# Mutating a minibinder against a Marinobacter zinc-ribbon protein

Our target is a zinc-ribbon domain-containing protein from Marinobacter.

Target sequence: MKLTFDSCISKRTGEPLAAYESEYEAWSSADHASLFYGQDFTYYQCQRCQHWHLTPKQRYTPSKPCEFCTDGSGDTKELYSTRKGAVARAEIIGRESHIHLRVYECPYQTGWHLTKQ

Starting binder: NPPDELTAAEARRIFMAEIRFLLRYRPLREMYEEFLREGNPDDLSALFRLLDAMYRYARRHRRHARRRRARQ

Here is the predicted structure of the unmutated complex.
């Protein structure tokens, strides 16, 4: 089944993200992007569309939707695989959105969450 | 400034820049023209497969051309 990419949109530009059908294509395309930009890129499989997207390695912070936790708006919280990754994401958001975020361990699943406090 | 996550348009620009360079060689230009007739140029995976095939062809034939000149 072919998935649509309407939900995989760049928050910065509002344009659709690059989406690759296989890991091999994503891996090789990350190499092309790295050479083009002079910065290391990596790839990841999107949990929503099941295709692969590319991101700079410095911004790669693996996460998935938490099955238990929601934020104050009722939206599902992201569950980061490692504490180091959660901290890196908090710092990125702080720089880009000027919001101070703290990291805490999920009480229900292995992983870490961000909170505004 | 590299992008946050790469958009489809940015990825196409990267692939097309490489393809345009390769179009200087007639056999590779013919591969691209066939792709335009039969493939979907809006499909990033199809563009990737084309670019990968063009590089493999160029490596193979560049090596053969060097061997011929070395023999002469």
């Amino acid at each position: 089944m072919k998935l649509t990419f309407d939900s995989c949109i760049s928050k910065r530009t509002g344009e659709p993200l690059a989406a690759y059908e296989s890991e091999y294509e994503a891996w090789s395309s990350a190499d092309h992007a790295s050479l083009f930009y002079g910065q290391d890129f990596t790839y990841y499989q999107c949990q929503r569309c099941q295709h692969w997207h590319l991101t700079p390695k410095q911004r790669y912070t693996p996460s998935k939707p938490c099955e238990f936790c929601t934020d104050g708006s009722g939206d599902t919280k992201e569950l980061y695989s490692t504490r180091k990754g959660a901290v890196a994401r908090a710092e990125i958001i702080g720089r880009e959105s000027h919001i101070h975020l703290r990291v805490y361990e999920c009480p229900y699943q292995t992983g870490w969450h961000l909170t505004k406090q | 400034n590299p992008p946050d996550e790469l958009t489809a348009a940015e990825a196409r620009r990267i692939f097309m820049a490489e393809i345009r360079f390769l179009l200087r060689y007639r056999p590779l230009r013919e591969m691209y023209e066939e792709f335009l007739r039969e493939g979907n140029p809006d499909d990033l995976s199809a563009l990737f497969r084309l670019l990968d095939a063009m590089y493999r062809y160029a490596r193979r034939h560049r090596r053969h051309a060097r061997r011929r000149r070395a023999r002469q």

All structures and binding outcomes here are computational predictions, and none has been measured.

## Asp4Tyr, Ala9Asp and Phe48Trp

We begin with Asp4Tyr, Ala9Asp and Phe48Trp in the binder, and predicted affinity is about unchanged. Tyr4, in the binder's opening loop, gives up salt bridges to target Arg12 and Arg59 but adds a backbone hydrogen bond to target Thr55. In the first helix, Asp9 brings a like charge near target Glu15, while Trp48, in the third, adds a hydrogen bond to target Ser28. These effects may cancel, and the starting design remains the incumbent.

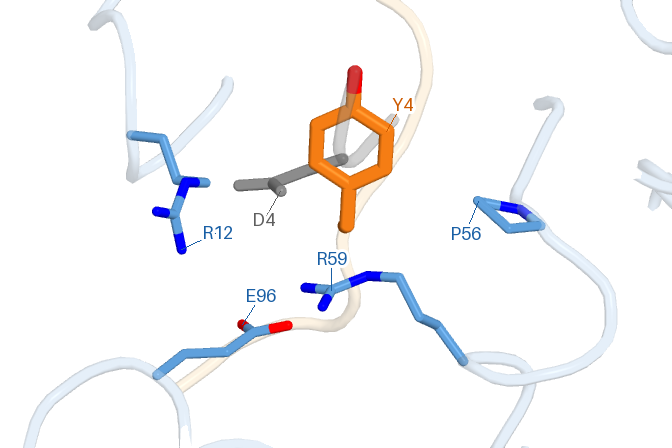
Asp4Tyr, with the old side chain gray, the new one orange, and target Arg12, Pro56, Arg59 and Glu96 blue. Dashes in these pictures mark polar contacts in a single prediction; the text goes by what most predictions agree on, which may be fewer bonds.

## Leu6Phe, Ser45Lys, Phe48Lys and Leu51Thr

Combining Leu6Phe, Ser45Lys, Phe48Lys and Leu51Thr gives a large predicted loss. The binder cannot be placed reliably, so we reason from the incumbent. There, Leu6 nestles against target Tyr37 and Leu54, and Phe48 lies across target Tyr24, Glu25 and Ser28. A bulkier ring at the first site or a charge at the second could spoil that packing.

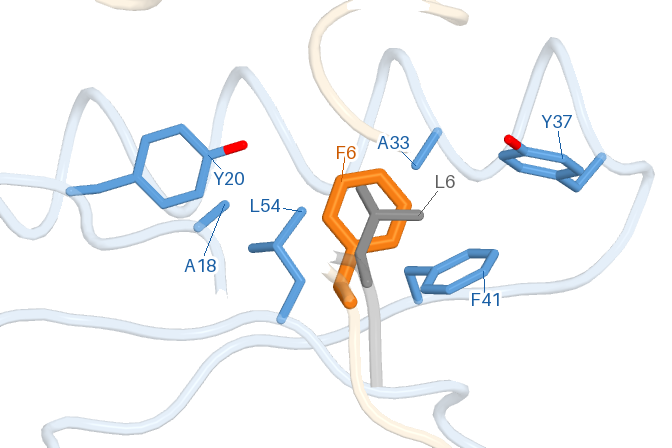
Leu6Phe among target Ala18, Tyr37, Phe41 and Leu54.

## Pro2Ser, Asp4Gln, Thr7Ser and Phe15Tyr

With Pro2Ser, Asp4Gln, Thr7Ser and Phe15Tyr, the design is roughly level by the score. Ser2 hydrogen-bonds to target Gln39, and Gln4 trades the aspartate's salt bridges for a hydrogen bond to target Glu96. Position 7 stays peripheral, while Tyr15 exchanges packing for hydrogen bonds to target Tyr20 and Ser29. New bonds need not add up to a gain, and we keep the incumbent.

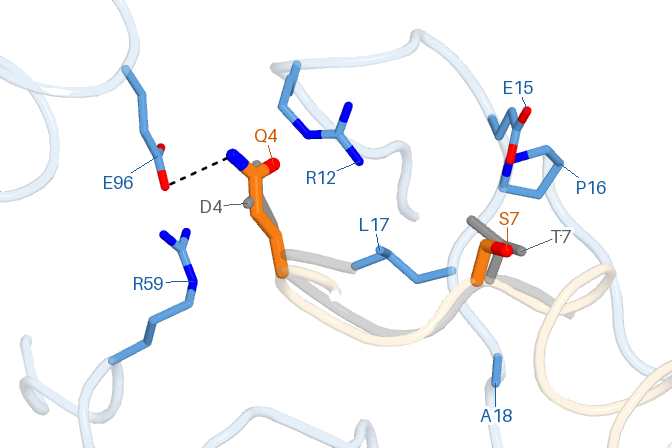
Asp4Gln and Thr7Ser with target Arg12, Glu15, Pro16, Arg59 and Glu96.

## Glu5Gln, Leu6Lys, Glu18Leu and Leu51Asn

Next come Glu5Gln, Leu6Lys, Glu18Leu and Leu51Asn, and predicted affinity falls sharply. No dependable complex emerges. Lys6 would put a charge into a hydrophobic site, and Leu18 cannot make the glutamate's hydrogen bond to target His32. Either could contribute.

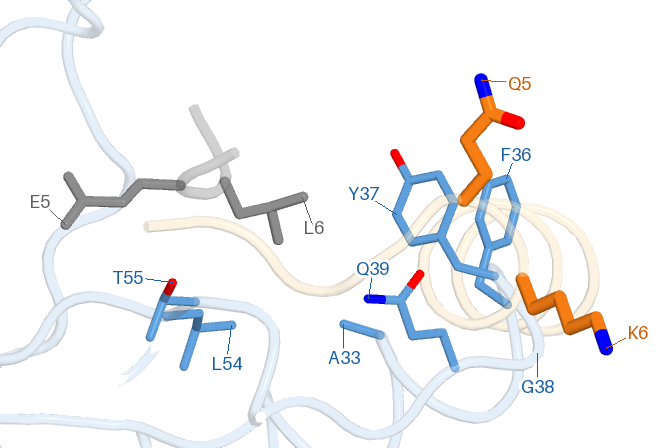
Leu6Lys and Glu5Gln, overlaid on the incumbent's pose, near target Tyr37, Leu54 and Thr55.

## Asp52Lys

On its own, Asp52Lys is inferior by the score, and its placement is uncertain. The original aspartate, in the binder's third helix, only grazes target Tyr24, so the contacts do not explain the loss.

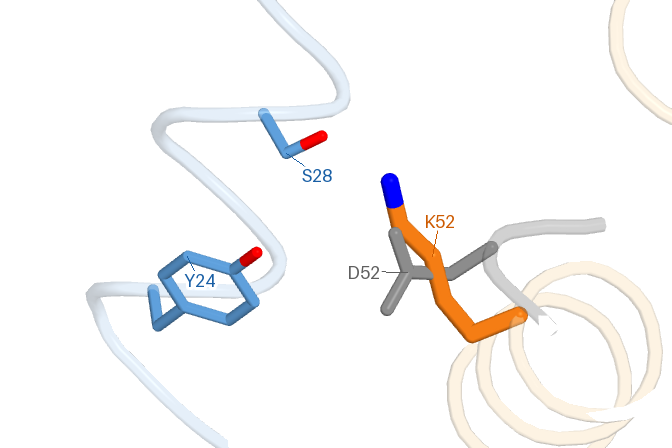
Asp52Lys beside target Tyr24 and Ser28.

## Asp4Pro

The single mutation Asp4Pro brings a predicted loss, with no trustworthy bound structure. Proline cannot form the salt bridges to target Arg12 and Arg59. But designs with tyrosine or glutamine also lack them and hold level, so proline's constraint on the loop backbone may be the greater problem.

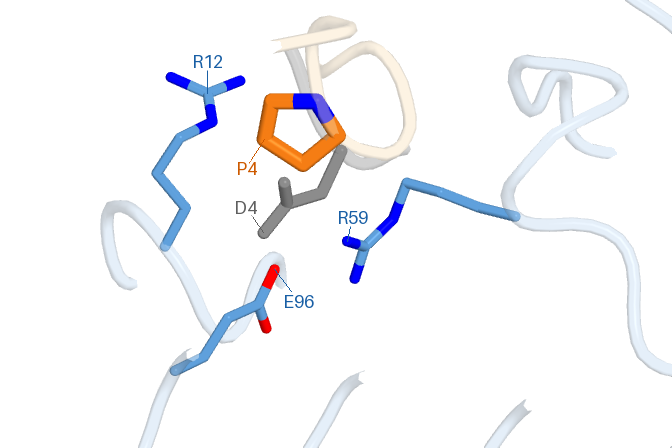
Asp4Pro with target Arg12, Arg59 and Glu96.

## Pro3Leu, Glu5Tyr and Asp43Lys

Under Pro3Leu, Glu5Tyr and Asp43Lys, predicted affinity falls, and the binding mode is unresolved. In the incumbent, Pro3 rests on target Tyr37, and Glu5 on target Leu17 and Tyr44. Larger replacements may disturb that fit, outweighing any relief from removing the binder's Asp43 near target Glu21.

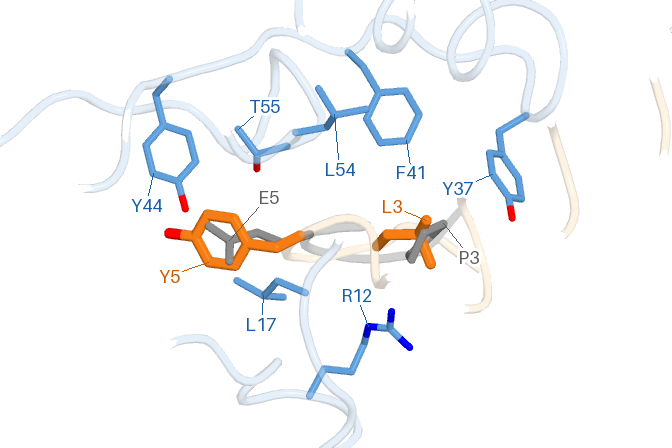
Glu5Tyr and Pro3Leu near target Leu17, Tyr37, Phe41 and Tyr44.

## Leu6Trp, Thr7Val and Ile14Trp

The design carrying Leu6Trp, Thr7Val and Ile14Trp is far inferior by the score and cannot be positioned with confidence. The incumbent's Thr7 makes only glancing contact, but its Leu6 and Ile14 both press against target Tyr37. Two tryptophans probably overcrowd this shared patch.

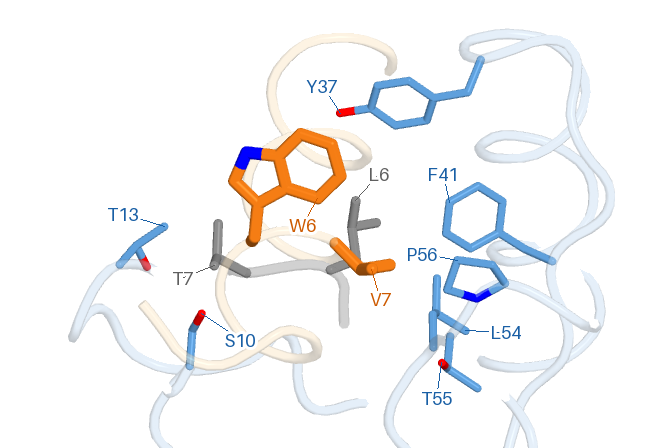
Leu6Trp and Thr7Val, overlaid on the incumbent's pose, with target Thr13, Tyr37, Phe41 and Leu54.

## Glu5Lys

Now we reverse a charge with Glu5Lys, and predicted affinity rises. Lysine keeps the packing against target Leu17 and Tyr44 and the hydrogen bond to the latter. Nearby, binder Pro3 gains contact with target Phe41, while binder Asp4 loses its bridge to target Arg12. Since position 5 keeps its partners, the benefit may come from charge or a small shift of the loop. This design becomes the incumbent.

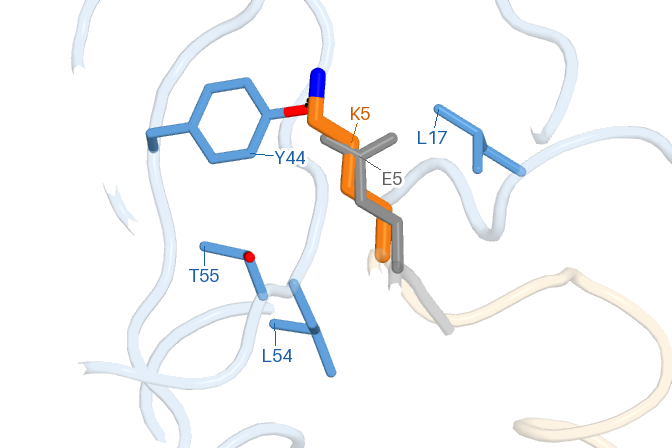
Glu5Lys against target Leu17, Tyr44, Leu54 and Thr55.

## Leu6Met, Thr7Phe, Ile14His and Ser45His

Adding Leu6Met, Thr7Phe, Ile14His and Ser45His produces a large predicted loss and no reliable complex. His14 would bring a polar ring to where isoleucine meets target Ala33, Phe36 and Tyr37. Notice also that every design replacing binder Leu6 has fallen steeply, although none changes it alone.

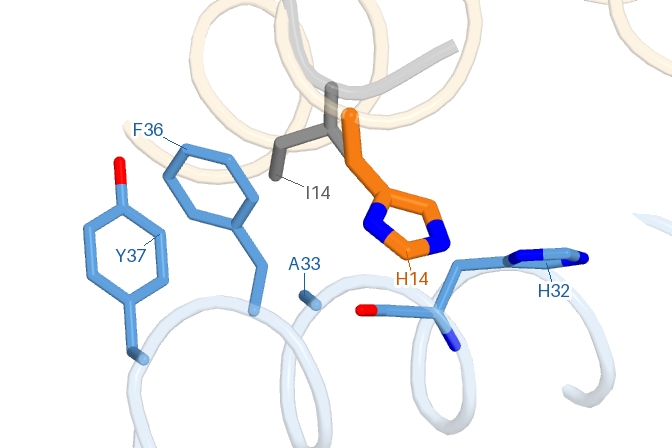
Ile14His, overlaid on the incumbent's pose, facing target His32, Ala33, Phe36 and Tyr37.

## Ile14Tyr, Phe15Leu and Leu51Tyr

Together, Ile14Tyr, Phe15Leu and Leu51Tyr are inferior by the score. Tyr51 gains packing against target His32, but Tyr14 loses it against target Tyr37, and Leu15 has no consistent partner. Binder Glu18 also lets go of target His32, and binder Glu10 loses its salt bridge to target Arg12. The first helix seems less well seated.

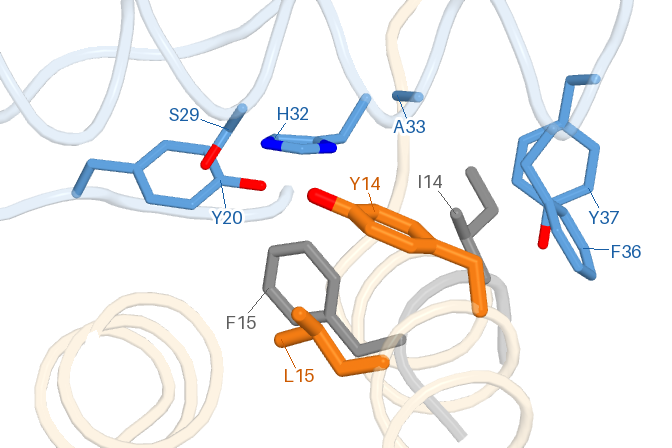
Ile14Tyr and Phe15Leu with target Tyr20, His32, Phe36 and Tyr37.

## Ser45Thr

Ser45Thr leaves predicted affinity essentially flat, so the incumbent stays. Threonine loses serine's packing against target Glu21 and its hydrogen bond to target Glu25, which suggests that these contacts contribute little.

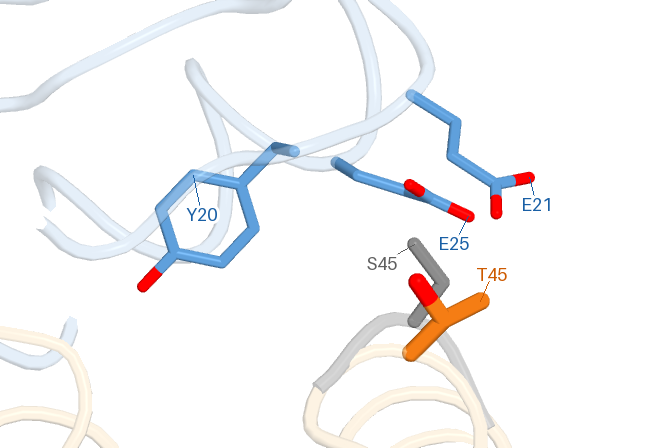
Ser45Thr near target Tyr20, Glu21 and Glu25.

## Ala11Met, Phe48His and Arg67Pro

From Ala11Met, Phe48His and Arg67Pro we get a predicted gain. Where alanine hardly reaches the target, the long, flexible Met11 meets target Ala18, Ser29 and Leu54. His48 trades packing against target Tyr24 for a hydrogen bond to target Ser28, and position 67 has no lasting contact before or after. Filling space at position 11 is a plausible cause, though it is not isolated. All three mutations carry forward.

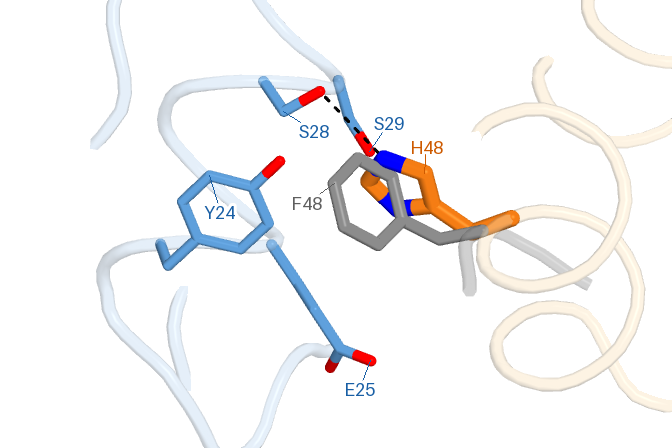
Phe48His beside target Tyr24, Glu25, Ser28 and Ser29.

## Pro2Arg, Ala8Arg and Met11Leu

With Pro2Arg, Ala8Arg and Met11Leu, predicted affinity falls. Arg2 remains at the fringe, Arg8 preserves the backbone hydrogen bond to target Pro16, and Leu11 keeps methionine's partners while adding target Tyr20. Binder Lys5 loses a backbone hydrogen bond to target Arg12, but otherwise the contacts offer little explanation.

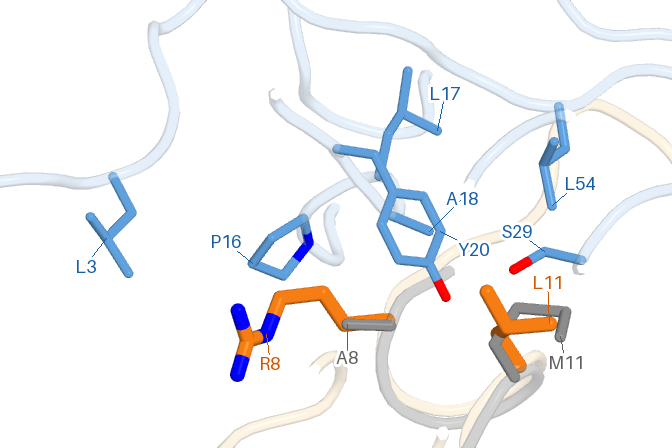
Met11Leu and Ala8Arg with target Pro16, Ala18, Tyr20, Ser29 and Leu54.

## Ile14Val, Phe15Tyr, Glu18His and His48Phe

The design with Ile14Val, Phe15Tyr, Glu18His and His48Phe is superior by the score and becomes the incumbent. The smaller Val14 gives up target Ala33, which binder Met11 now reaches. Tyr15 adds hydrogen bonds to target Tyr20 and Ser29, His18 bonds to the backbone of target His32 and touches target Leu35, and the restored Phe48 regains target Tyr24. The helices may fit more closely as a group. We cannot credit one mutation, and Tyr15 has already appeared in a design that only holds level.

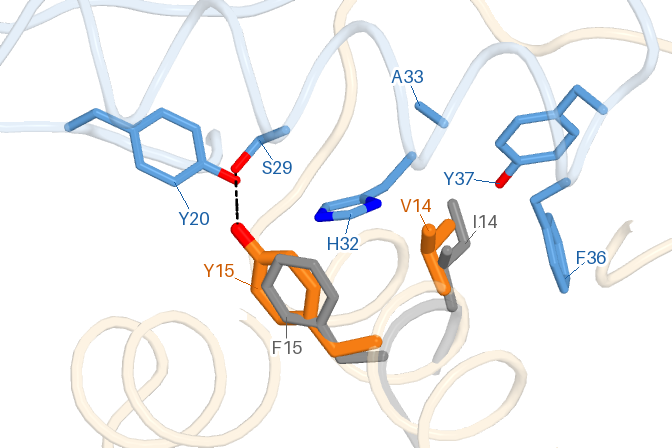
Ile14Val and Phe15Tyr against target Tyr20, Ser29, His32, Phe36 and Tyr37.

## Asp4Asn, Lys5Glu, Met11Ala and Phe48Tyr

Asp4Asn, Lys5Glu, Met11Ala and Phe48Tyr bring a large predicted loss. Neutral Asn4 swaps the salt bridge to target Arg59 for a hydrogen bond to target Glu96. Ala11 surrenders methionine's packing, and Tyr48 loses target Tyr24. Glu5 keeps the same partners but undoes an earlier predicted gain, so several costs probably accumulate.

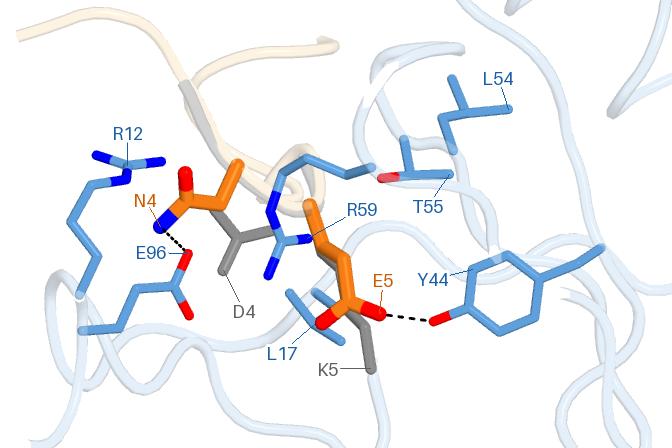
Lys5Glu and Asp4Asn with target Leu17, Tyr44, Arg59 and Glu96.

## Asp4Pro in a new background

When Asp4Pro is applied to this incumbent, predicted affinity falls steeply, and again no pose is dependable. The salt bridge to target Arg59 is no longer possible, and the stiffened loop may struggle to lie along the target.

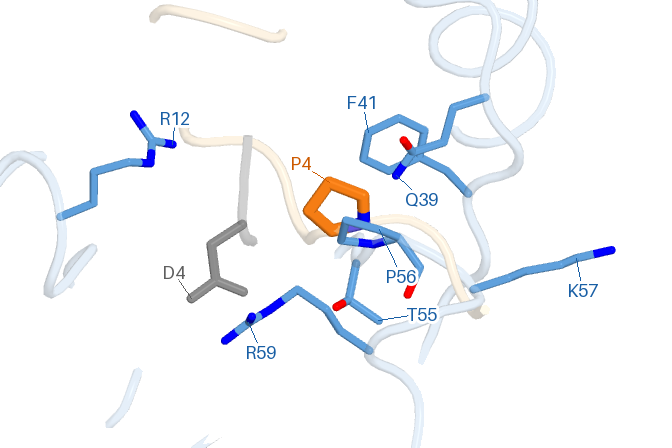
Asp4Pro, overlaid on the incumbent's pose, near target Arg12, Thr55, Pro56 and Arg59.

## What this target asks of a binder

The best design carries Glu5Lys, Ala11Met, Ile14Val, Phe15Tyr, Glu18His and Arg67Pro. It is far superior to the start by the score, and its interface is modelled with confidence.

Final binder: NPPDKLTAAEMRRVYMAHIRFLLRYRPLREMYEEFLREGNPDDLSALFRLLDAMYRYARRHRRHARPRRARQ

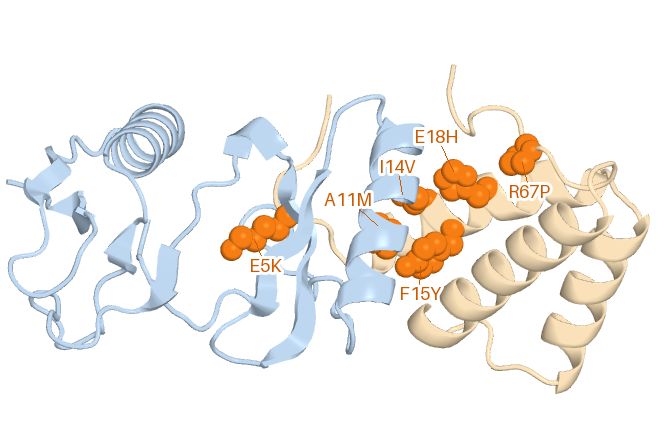
The final complex, with the target pale blue, the binder pale orange, and side chains that differ from the start as orange spheres.

In the binder's opening loop, the predictions favor Asp4 paired with target Arg59, lysine over glutamate at position 5, and Leu6 against target Tyr37, Phe41 and Leu54. Backbone hydrogen bonds join binder Leu6 to target Ala18 and Leu54, and binder Ala8 to target Pro16.

Along the first helix, they favor a combination: a long hydrophobic side chain at 11, a compact one at 14 against target Phe36 and Tyr37, and rings that can hydrogen-bond at 15 and 18, around target His32. In the third helix, they favor Phe48 and Asp52 beside target Tyr24, though other rings appear tolerable at 48.

They argue directly against proline at binder position 4 and lysine at 52. On the weaker evidence of combined mutations, they also discourage replacing Leu6 or putting a ring at 14.